The starting design was a 70-residue minibinder that laid two helices against one face of a DUF6966 domain-containing protein from Actinomycetes. The second helix made most of the contacts, and the first ran along the target's N-terminal end. Every structure here is a computed model, and each verdict on binding comes from how a structure prediction model scored the interface, not from a measurement.

Target sequence: MKPEDVRDDVARLAELLGEAVTLLERYGETRWASLLSASKRELLAGDAHGLLRLQNAFGGMGSLNDLLIMEANGHPVQRDDERNVNERLTALRSEISQLARKPSFDA

Starting design: PPPPKTREDRLIAKLREAKRLLRETLAEIAAKGGPGGTAEDRYLERFFKSLVRDLRKAIRRERRRVARAA

Folding the sequences together gives this model.
């Protein structure tokens, strides 16, 4: 593992976090959006605490992994859009989780 | 046969790797001496220094947890 590989992974992670923040804010998940936004800011500033924040966000019951964007849950989303939105959310958090768990970050 | 790894053993291994990456980053900074890669190298230096700091804190916390359980 070379240092530049970590830089590339962090850059990709920051990009994905930005997309996730935009989605979460649009659909009323302001607390999760704030957490991911803080992680993005820390990572871009060269603070690895942003990585720890992400790792904690994906653990346990009630974590970001359990989130569904649904009108029934109070989100401002049309029923016809729910599948597309949640498919995108799932894709984003899957890649974010994969990058956050790479050996380059925590051996 | 090697003994089972503890959580502390795993954290120490992560710390060792983070220190290696920091050393490689510092070596690249020294070898380059020029402006072209300096900002990226300074970013990596900050990132790995913060990672080392956080891992040291995690190791101290784990040692205290184990000591209390004993």
């Amino acid at each position: 593992m070379k240092p530049e590989d970590v830089r590339d992974d962090v850059a990709r992670l920051a990009e994905l976090l930005g997309e996730a923040v935009t989605l979460l804010e649009r659909y009323g998940e302001t607390r999760w959006a704030s957490l991911l936004s803080a992680s993005k800011r820390e990572l871009l500033a060269g603070d690895a605490h942003g990585l720890l924040r992400l790792q904690n966000a994906f653990g346990g019951m009630g974590s970001l992994n359990d989130l569904l964007i649904m009108e029934a849950n109070g989100h401002p989303v049309q029923r016809d859009d729910e599948r597309n939105v949640n498919e995108r959310l799932t894709a984003l958090r899957s890649e974010i989780s994969q990058l956050a768990r790479k050996p380059s970050f925590d051996a | 046969p090697p003994p089972p790894k503890t959580r502390e053993d795993r954290l120490i291994a992560k710390l060792r790797e983070a220190k290696r990456l920091l050393r490689e980053t510092l070596a690249e900074i020294a070898a380059k001496g020029g402006p072209g890669g300096t900002a990226e190298d300074r970013y990596l230096e900050r990132f790995f220094k913060s990672l080392v700091r956080d891992l040291r804190k995690a190791i101290r916390r784990e040692r205290r947890r184990v000591a209390r359980a004993a």

In the starting model, the binder's Phe47 sat deepest, touching the target's Val6, Val10, Gly46, Asp47, Ala48 and Phe105 and pairing backbone to backbone with Gly46. Beside it, the binder's Phe48 covered the target's Pro3 and Val6, and Leu51 met Ala48. Polar side chains framed this greasy center: the binder's Arg46 and Ser50 hydrogen-bonded to target backbone, Glu40 paired with the target's Arg7, and Arg53 paired with Asp47. The binder's Asp54 lay near that same Asp47, like charge to like. Each variant below was built on the current lead, which at first was this design.

The first variant carried E40Y, in the second helix. Glu40 had rested on the target's Arg7 and formed a salt bridge with it. The variant came out behind in the prediction, and the starting design remained the current lead. Tyr40 still lay against Arg7 but, being uncharged, could not form the salt bridge, which may explain part of the loss.

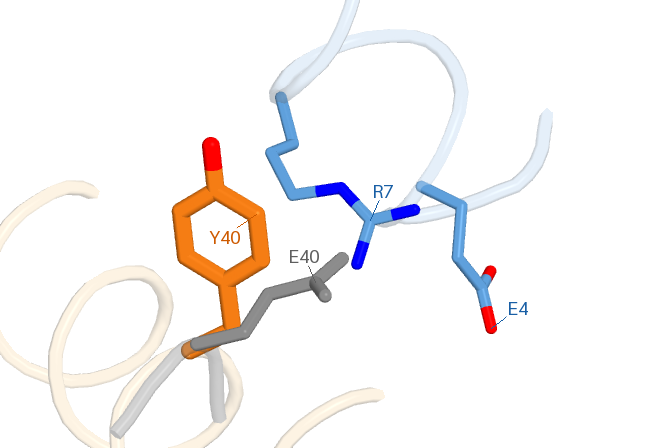
E40Y near the target's Glu4 and Arg7, with the old side chain in gray, the new one in orange and the target's residues in blue. Throughout, dashed lines are the polar contacts of just the one model drawn; the text counts only contacts that most of the models share.

Next came L44E. Leu44 had made nonpolar contact with the target's Pro3 and with Arg7. Computed binding went down, and the replacement was not kept. Glu44 did form a salt bridge with the target's Arg7, but the binder's Glu40 lost its own, and Phe47 let go of the target's Val10. The new acid seems to have taken over an existing charge pair instead of adding one.

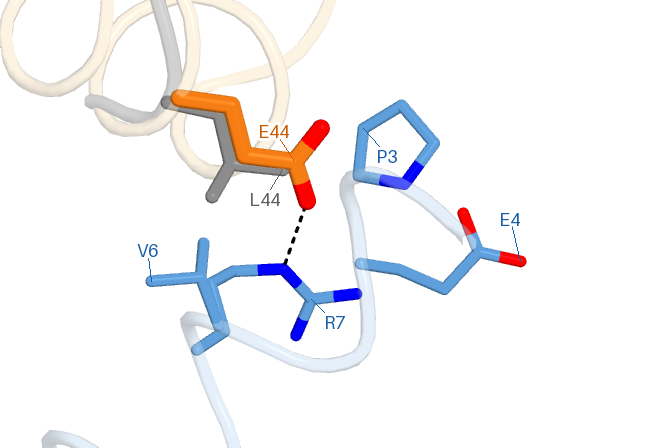
L44E beside the target's Pro3, Glu4, Val6 and Arg7.

The variant E28D/F47L/F48H/L51H changed one residue in the first helix and three in the second. Glu28 had no steady contact with the target, whereas Phe47, Phe48 and Leu51 formed the nonpolar center described above. The modelled interface deteriorated severely, and the current lead stood. The binder was no longer placed reliably, so no new contacts can be read. Trimming one aromatic and putting polar histidines at two greasy positions probably weakened the center, but the four effects cannot be separated.

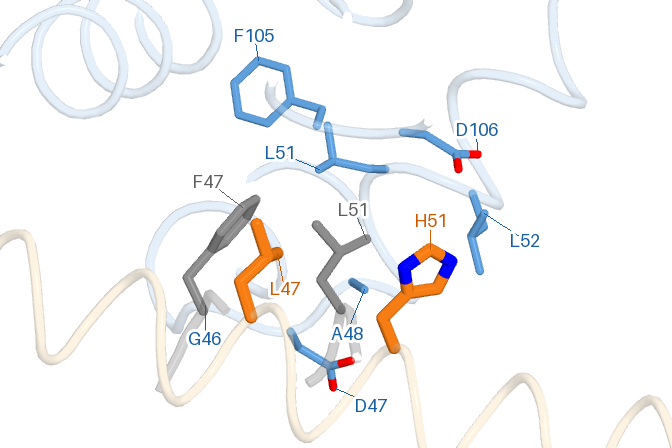
F47L and L51H, set among the target's Gly46, Asp47, Ala48, Leu51, Leu52, Phe105 and Asp106.

A13M enlarged a small residue of the first helix that had only grazed the target's Ala107. The variant ranked level with the current lead in the prediction, which was left unchanged. Met13 found no lasting contact with the target, so the extra bulk probably had nothing to work on.

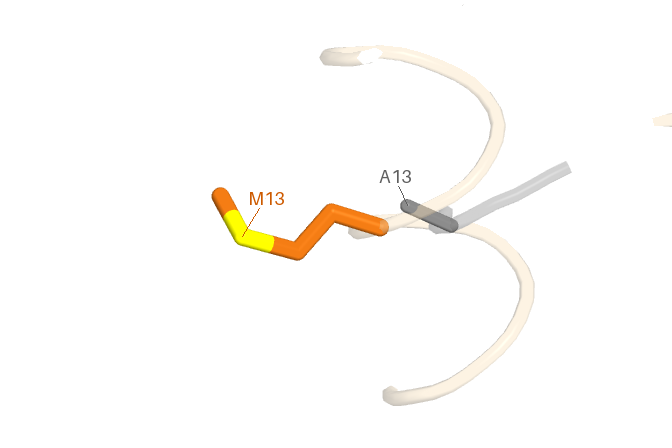
A13M on the binder's first helix, with no target residue close enough to be drawn.

Y43W exchanged one aromatic for a larger one. The side chain of Tyr43 had hydrogen-bonded to the backbone of the target's Leu43 and had touched Gly46. The modelled interface improved, and Trp43 was carried forward in a new current lead. The tryptophan kept the Leu43 hydrogen bond and the Gly46 contact, added a hydrogen bond to the backbone of Leu44, and reached the target's Arg7 and Val10. A wider aromatic surface that still has a polar group is the likely reason.

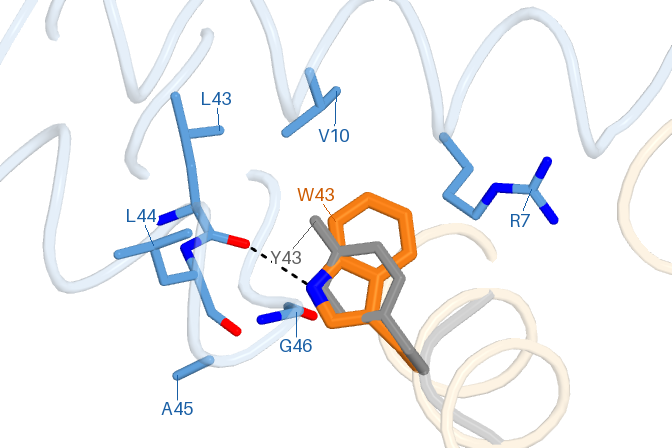
Y43W against the target's Arg7, Val10, Leu43, Leu44, Ala45 and Gly46.

R20Y altered the first helix, where the side chain of Arg20 had hydrogen-bonded to the backbone of the target's Met1. The replacement was predicted neither to stabilize nor to destabilize the complex appreciably, and Arg20 stayed. Tyr20 made only marginal contact with Met1, though the binder's neighboring Leu21 now touched it. That gain may have offset the lost hydrogen bond.

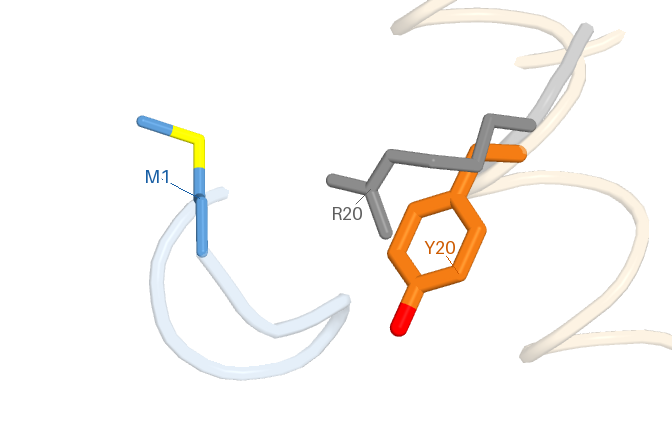
R20Y near the target's Met1.

K14L/E24P/R46Y/F47Y came next. Lys14 had lain along the target's Asp106 and Ala107, Glu24 had rested on Pro3, Arg46 had hydrogen-bonded to the backbone of Ala45, and Phe47 still filled the center. This variant came out far behind in the prediction and was dropped. Its placement on the target was too uncertain for contacts to be described. Proline tends to disrupt helices, so E24P is one plausible culprit, but nothing isolates it from the other three.

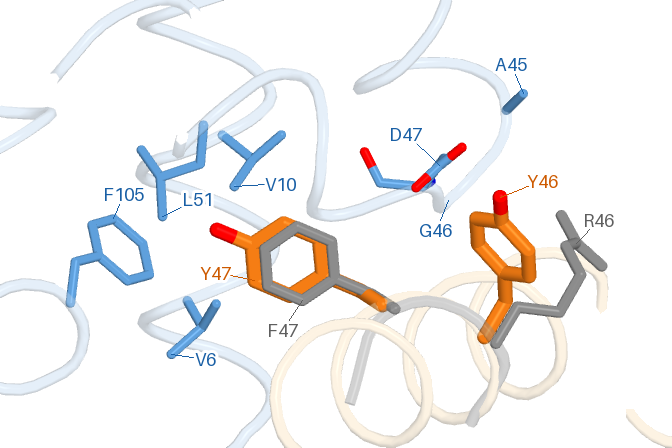
R46Y and F47Y, with the variant laid onto the earlier design's pose, near the target's Val6, Val10, Ala45, Gly46, Asp47, Leu51 and Phe105.

T25V replaced a first-helix threonine that had brushed the target's Pro3. Computed binding held steady, and the current lead did not change. Val25 made a firmer contact with Pro3, as suits a nonpolar side chain, yet this small gain at the edge apparently carried little weight.

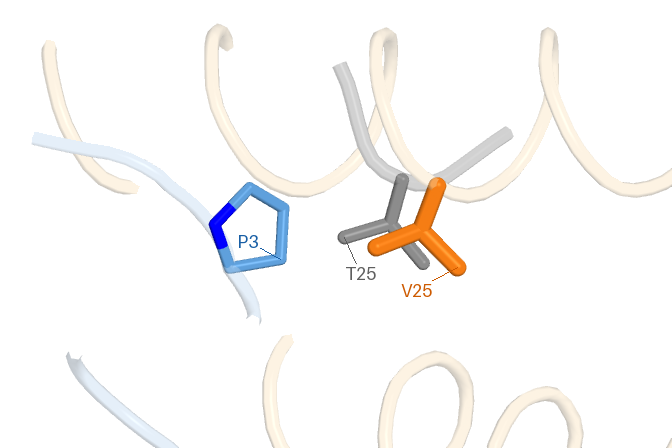
T25V beside the target's Pro3.

E40K reversed the charge at position 40. In the current lead, Glu40 touched the target's Arg7 but no longer formed a salt bridge with it. The variant ranked about the same in the prediction, and Glu40 was retained. Lys40 stayed in contact with Arg7 despite the like charge. With no salt bridge to lose at this stage, the swap may have cost less than expected.

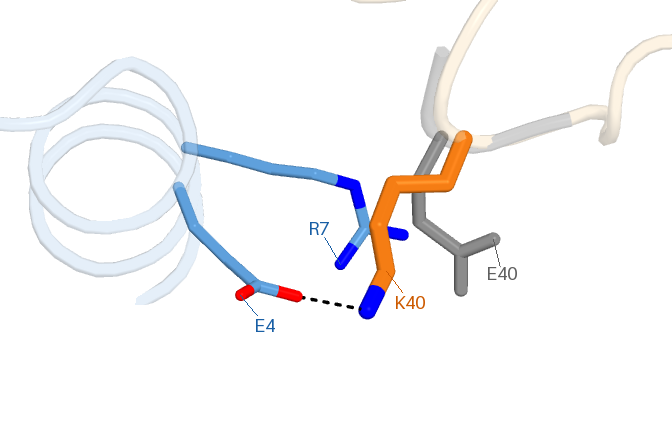
E40K near the target's Glu4 and Arg7.

R10I/E17R/L44R/S50G spanned both helices. Arg10 had no steady contact with the target and Glu17 only skimmed Met1, while Leu44 lay on Pro3 and Arg7, and the side chain of Ser50 hydrogen-bonded to the backbone of Ala48. The combination was predicted to destabilize the complex strongly, and none of it was kept. No dependable placement emerged from the model. S50G removed a hydrogen-bonding side chain and L44R put a positive charge near Arg7. Either could have hurt, but the variant does not show which did.

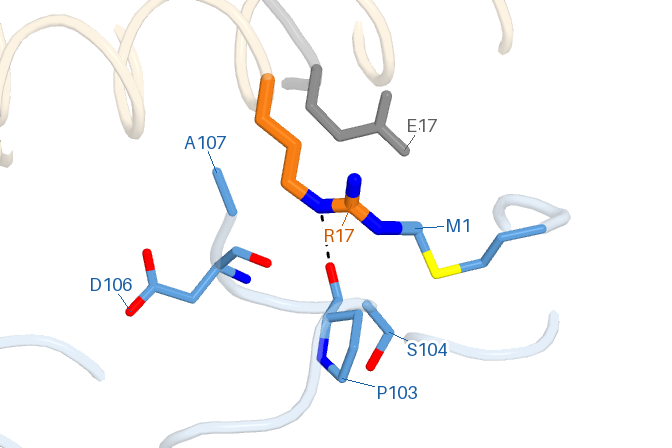
E17R, with the target's Met1, Pro103, Ser104, Asp106 and Ala107 drawn.

R10K/E24D/L44E/R46W brought a glutamate back to position 44 together with three other replacements. Arg10 was still free of the target, Glu24 and Leu44 both touched Pro3, Leu44 also touched Arg7, and Arg46 hydrogen-bonded to the backbone of Ala45. The variant ranked much worse in the prediction, so the current lead was kept. Its pose could not be trusted, and no single replacement can be blamed.

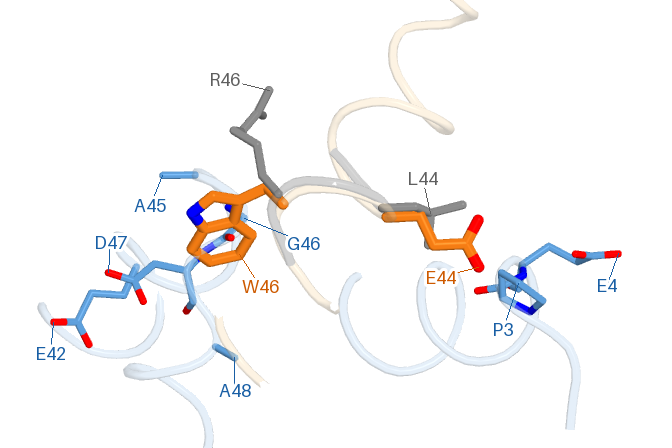
L44E and R46W, with the variant laid onto the earlier design's pose, near the target's Pro3, Glu4, Glu42, Ala45, Gly46, Asp47 and Ala48.

L44E was then made alone, now beside Trp43. Leu44 had the same contacts with the target's Pro3 and Arg7 as before. This time the variant came out ahead in the prediction, and Glu44 joined the current lead. It kept both contacts and formed a salt bridge with Arg7, although the target's Glu4 lay nearby with the same charge. The binder's Arg46 gained contact with Gly46, while Phe47 lost Phe105. Unlike in the starting design, Glu40 had no salt bridge to give up, which may be why the same replacement now helped.

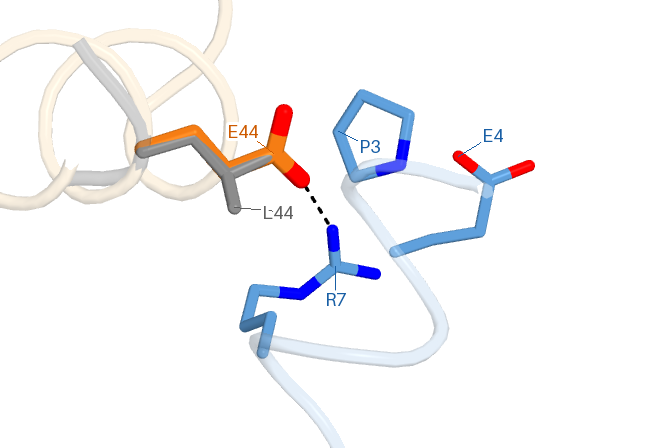
L44E next to Trp43, with the target's Pro3, Glu4 and Arg7.

E28V/P35A/E40D/D54I followed. Glu28 lay near the target's Glu4, like charge to like, Pro35 sat in the loop away from the target, Glu40 touched Arg7, and Asp54 was close to the like-charged Asp47. Computed binding went up, and all four replacements were carried forward. Ile54 now covered the target's Ala48 and His49, Asp40 formed a salt bridge with Arg7, and positions 28 and 35 made no steady contact. Relief of like-charge crowding and new nonpolar contact may both have contributed, but the gain belongs to the set.

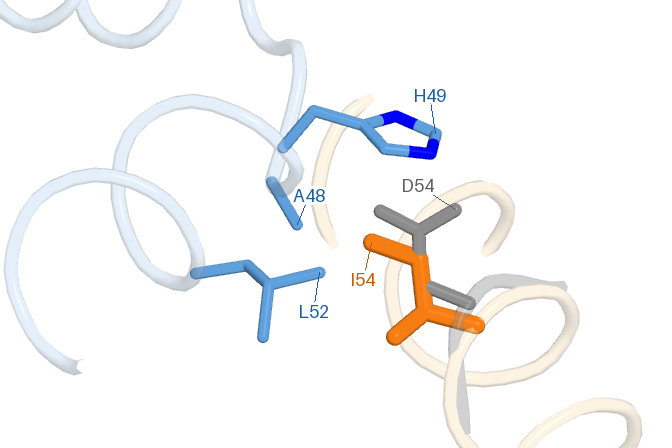
D54I near the target's Ala48, His49 and Leu52.

E17P/E24Q/W43Q/F48L touched both helices. Glu17 grazed the target's Met1, Glu24 rested on Pro3, Trp43 held its contacts with Arg7, Val10 and Gly46 and its backbone hydrogen bonds, and Phe48 covered Pro3 and Val6. The modelled interface deteriorated sharply, and the current lead was unchanged. The binder could not be positioned with confidence. Losing two aromatics and gaining a proline within a helix are both plausible causes, and they cannot be told apart.

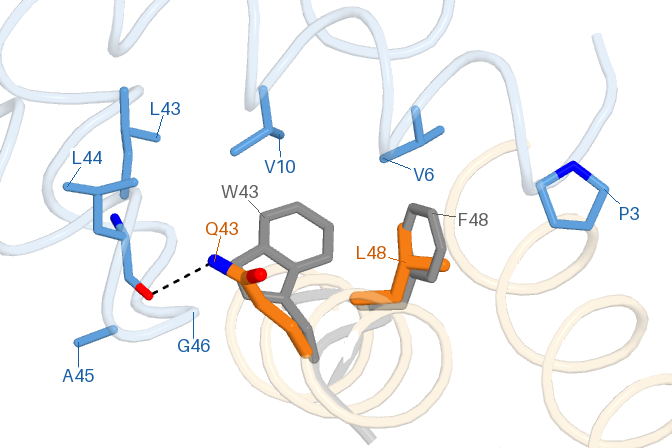
W43Q and F48L, with the target's Pro3, Val6, Val10, Leu43, Leu44, Ala45 and Gly46.

D40E restored the longer acid at position 40, where Asp40 had touched and paired with the target's Arg7. The prediction saw no real difference, and Asp40 stayed. Glu40 kept the contact but not the salt bridge. Glu44 also faces Arg7, which may make the exact acid at position 40 less important. It also suggests that E40D contributed little to the earlier four-part gain.

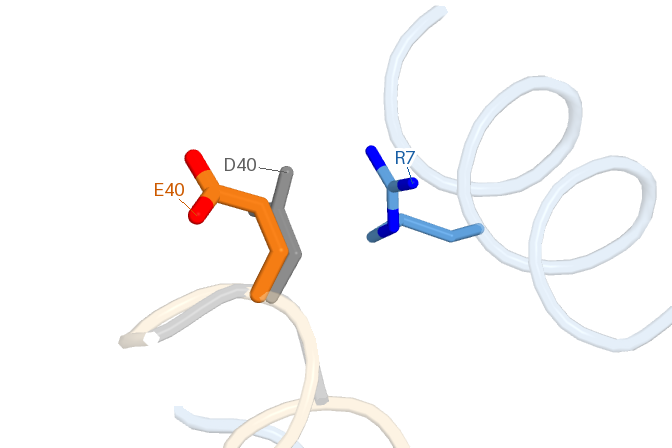
D40E beside the target's Arg7.

I54L compared two nonpolar side chains of similar size where Ile54 covered the target's Ala48 and His49. The variant ranked on a par with the current lead, which kept isoleucine. Leu54 touched the same two residues, so either shape appears to serve.

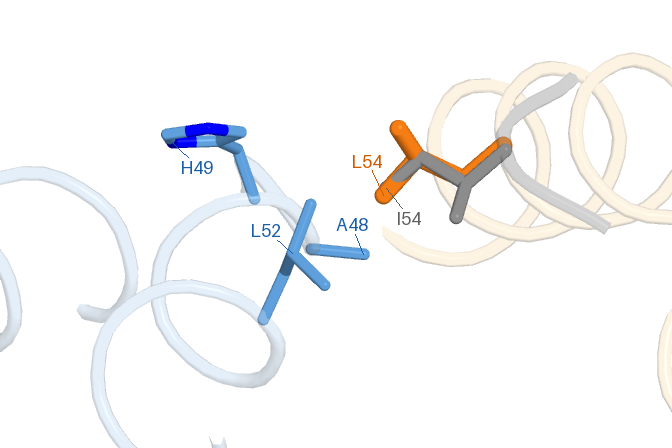
I54L near the target's Ala48, His49 and Leu52.

K14Q/E17R/D40R/E44L changed two residues on each helix. Lys14 barely reached the target's Asp106, Glu17 grazed Met1, and Asp40 and Glu44 both touched and paired with Arg7, with Glu44 also on Pro3. The variant was predicted to destabilize the complex and was not adopted. Gln14 hydrogen-bonded to Asp106, and Arg17 hydrogen-bonded to the backbone of Pro103 and Asp106, but Arg40 now faced Arg7 with like charge and Leu44 kept only Pro3. Loss of both acids facing Arg7 may have outweighed the new contacts.

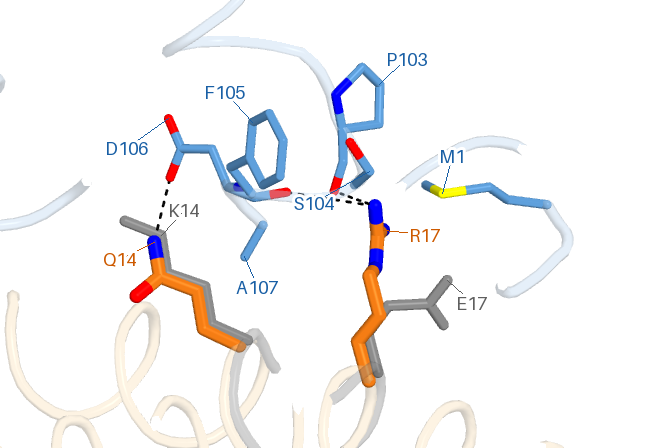
K14Q and E17R, with the target's Met1, Pro103, Ser104, Phe105, Asp106 and Ala107.

The best design overall was therefore the current lead carrying E28V/E40D/P35A/Y43W/L44E/D54I, which ranked far better than the starting design in the prediction.

Final design: PPPPKTREDRLIAKLREAKRLLRETLAVIAAKGGAGGTADDRWEERFFKSLVRILRKAIRRERRRVARAA

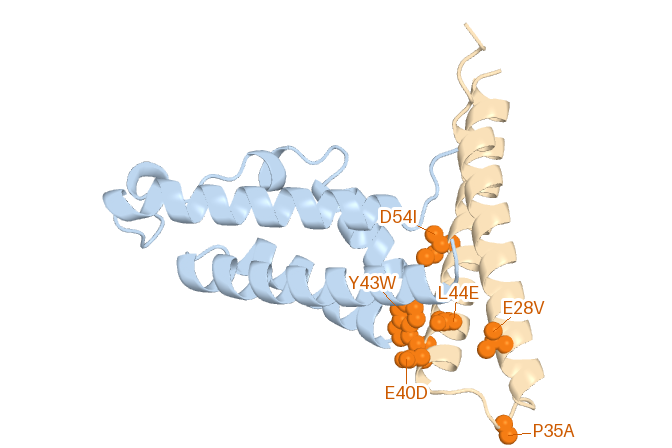
The whole final complex, with the target in pale blue, the binder in pale orange and the side chains that differ from the start as orange spheres.

For this target, the predictions favored a second helix with a nonpolar center and acids beside Arg7. Position 43 favored a large aromatic that can also hydrogen-bond, with tryptophan ahead of tyrosine. Position 44 favored glutamate, but only once Trp43 was present. Position 40 was forgiving: aspartate, glutamate and, in one context, lysine scored alike, although tyrosine did worse in the starting design. Position 54 accepted isoleucine or leucine over the target's Ala48 and His49, though the benefit of replacing the original aspartate was seen only within a set.

Phe47, Phe48 and Leu51 supplied the nonpolar center, while Arg46 and Ser50 offered side-chain hydrogen bonds to target backbone. These were altered only in groups that failed badly, so keeping them is prudent, not proven. Positions 13, 20 and 25 in the first helix tolerated single replacements with little effect. The predictions gave reason to avoid polar or smaller side chains in the center, prolines within the first helix, and the removal of both acids near Arg7, though each of these warnings rests on combined replacements.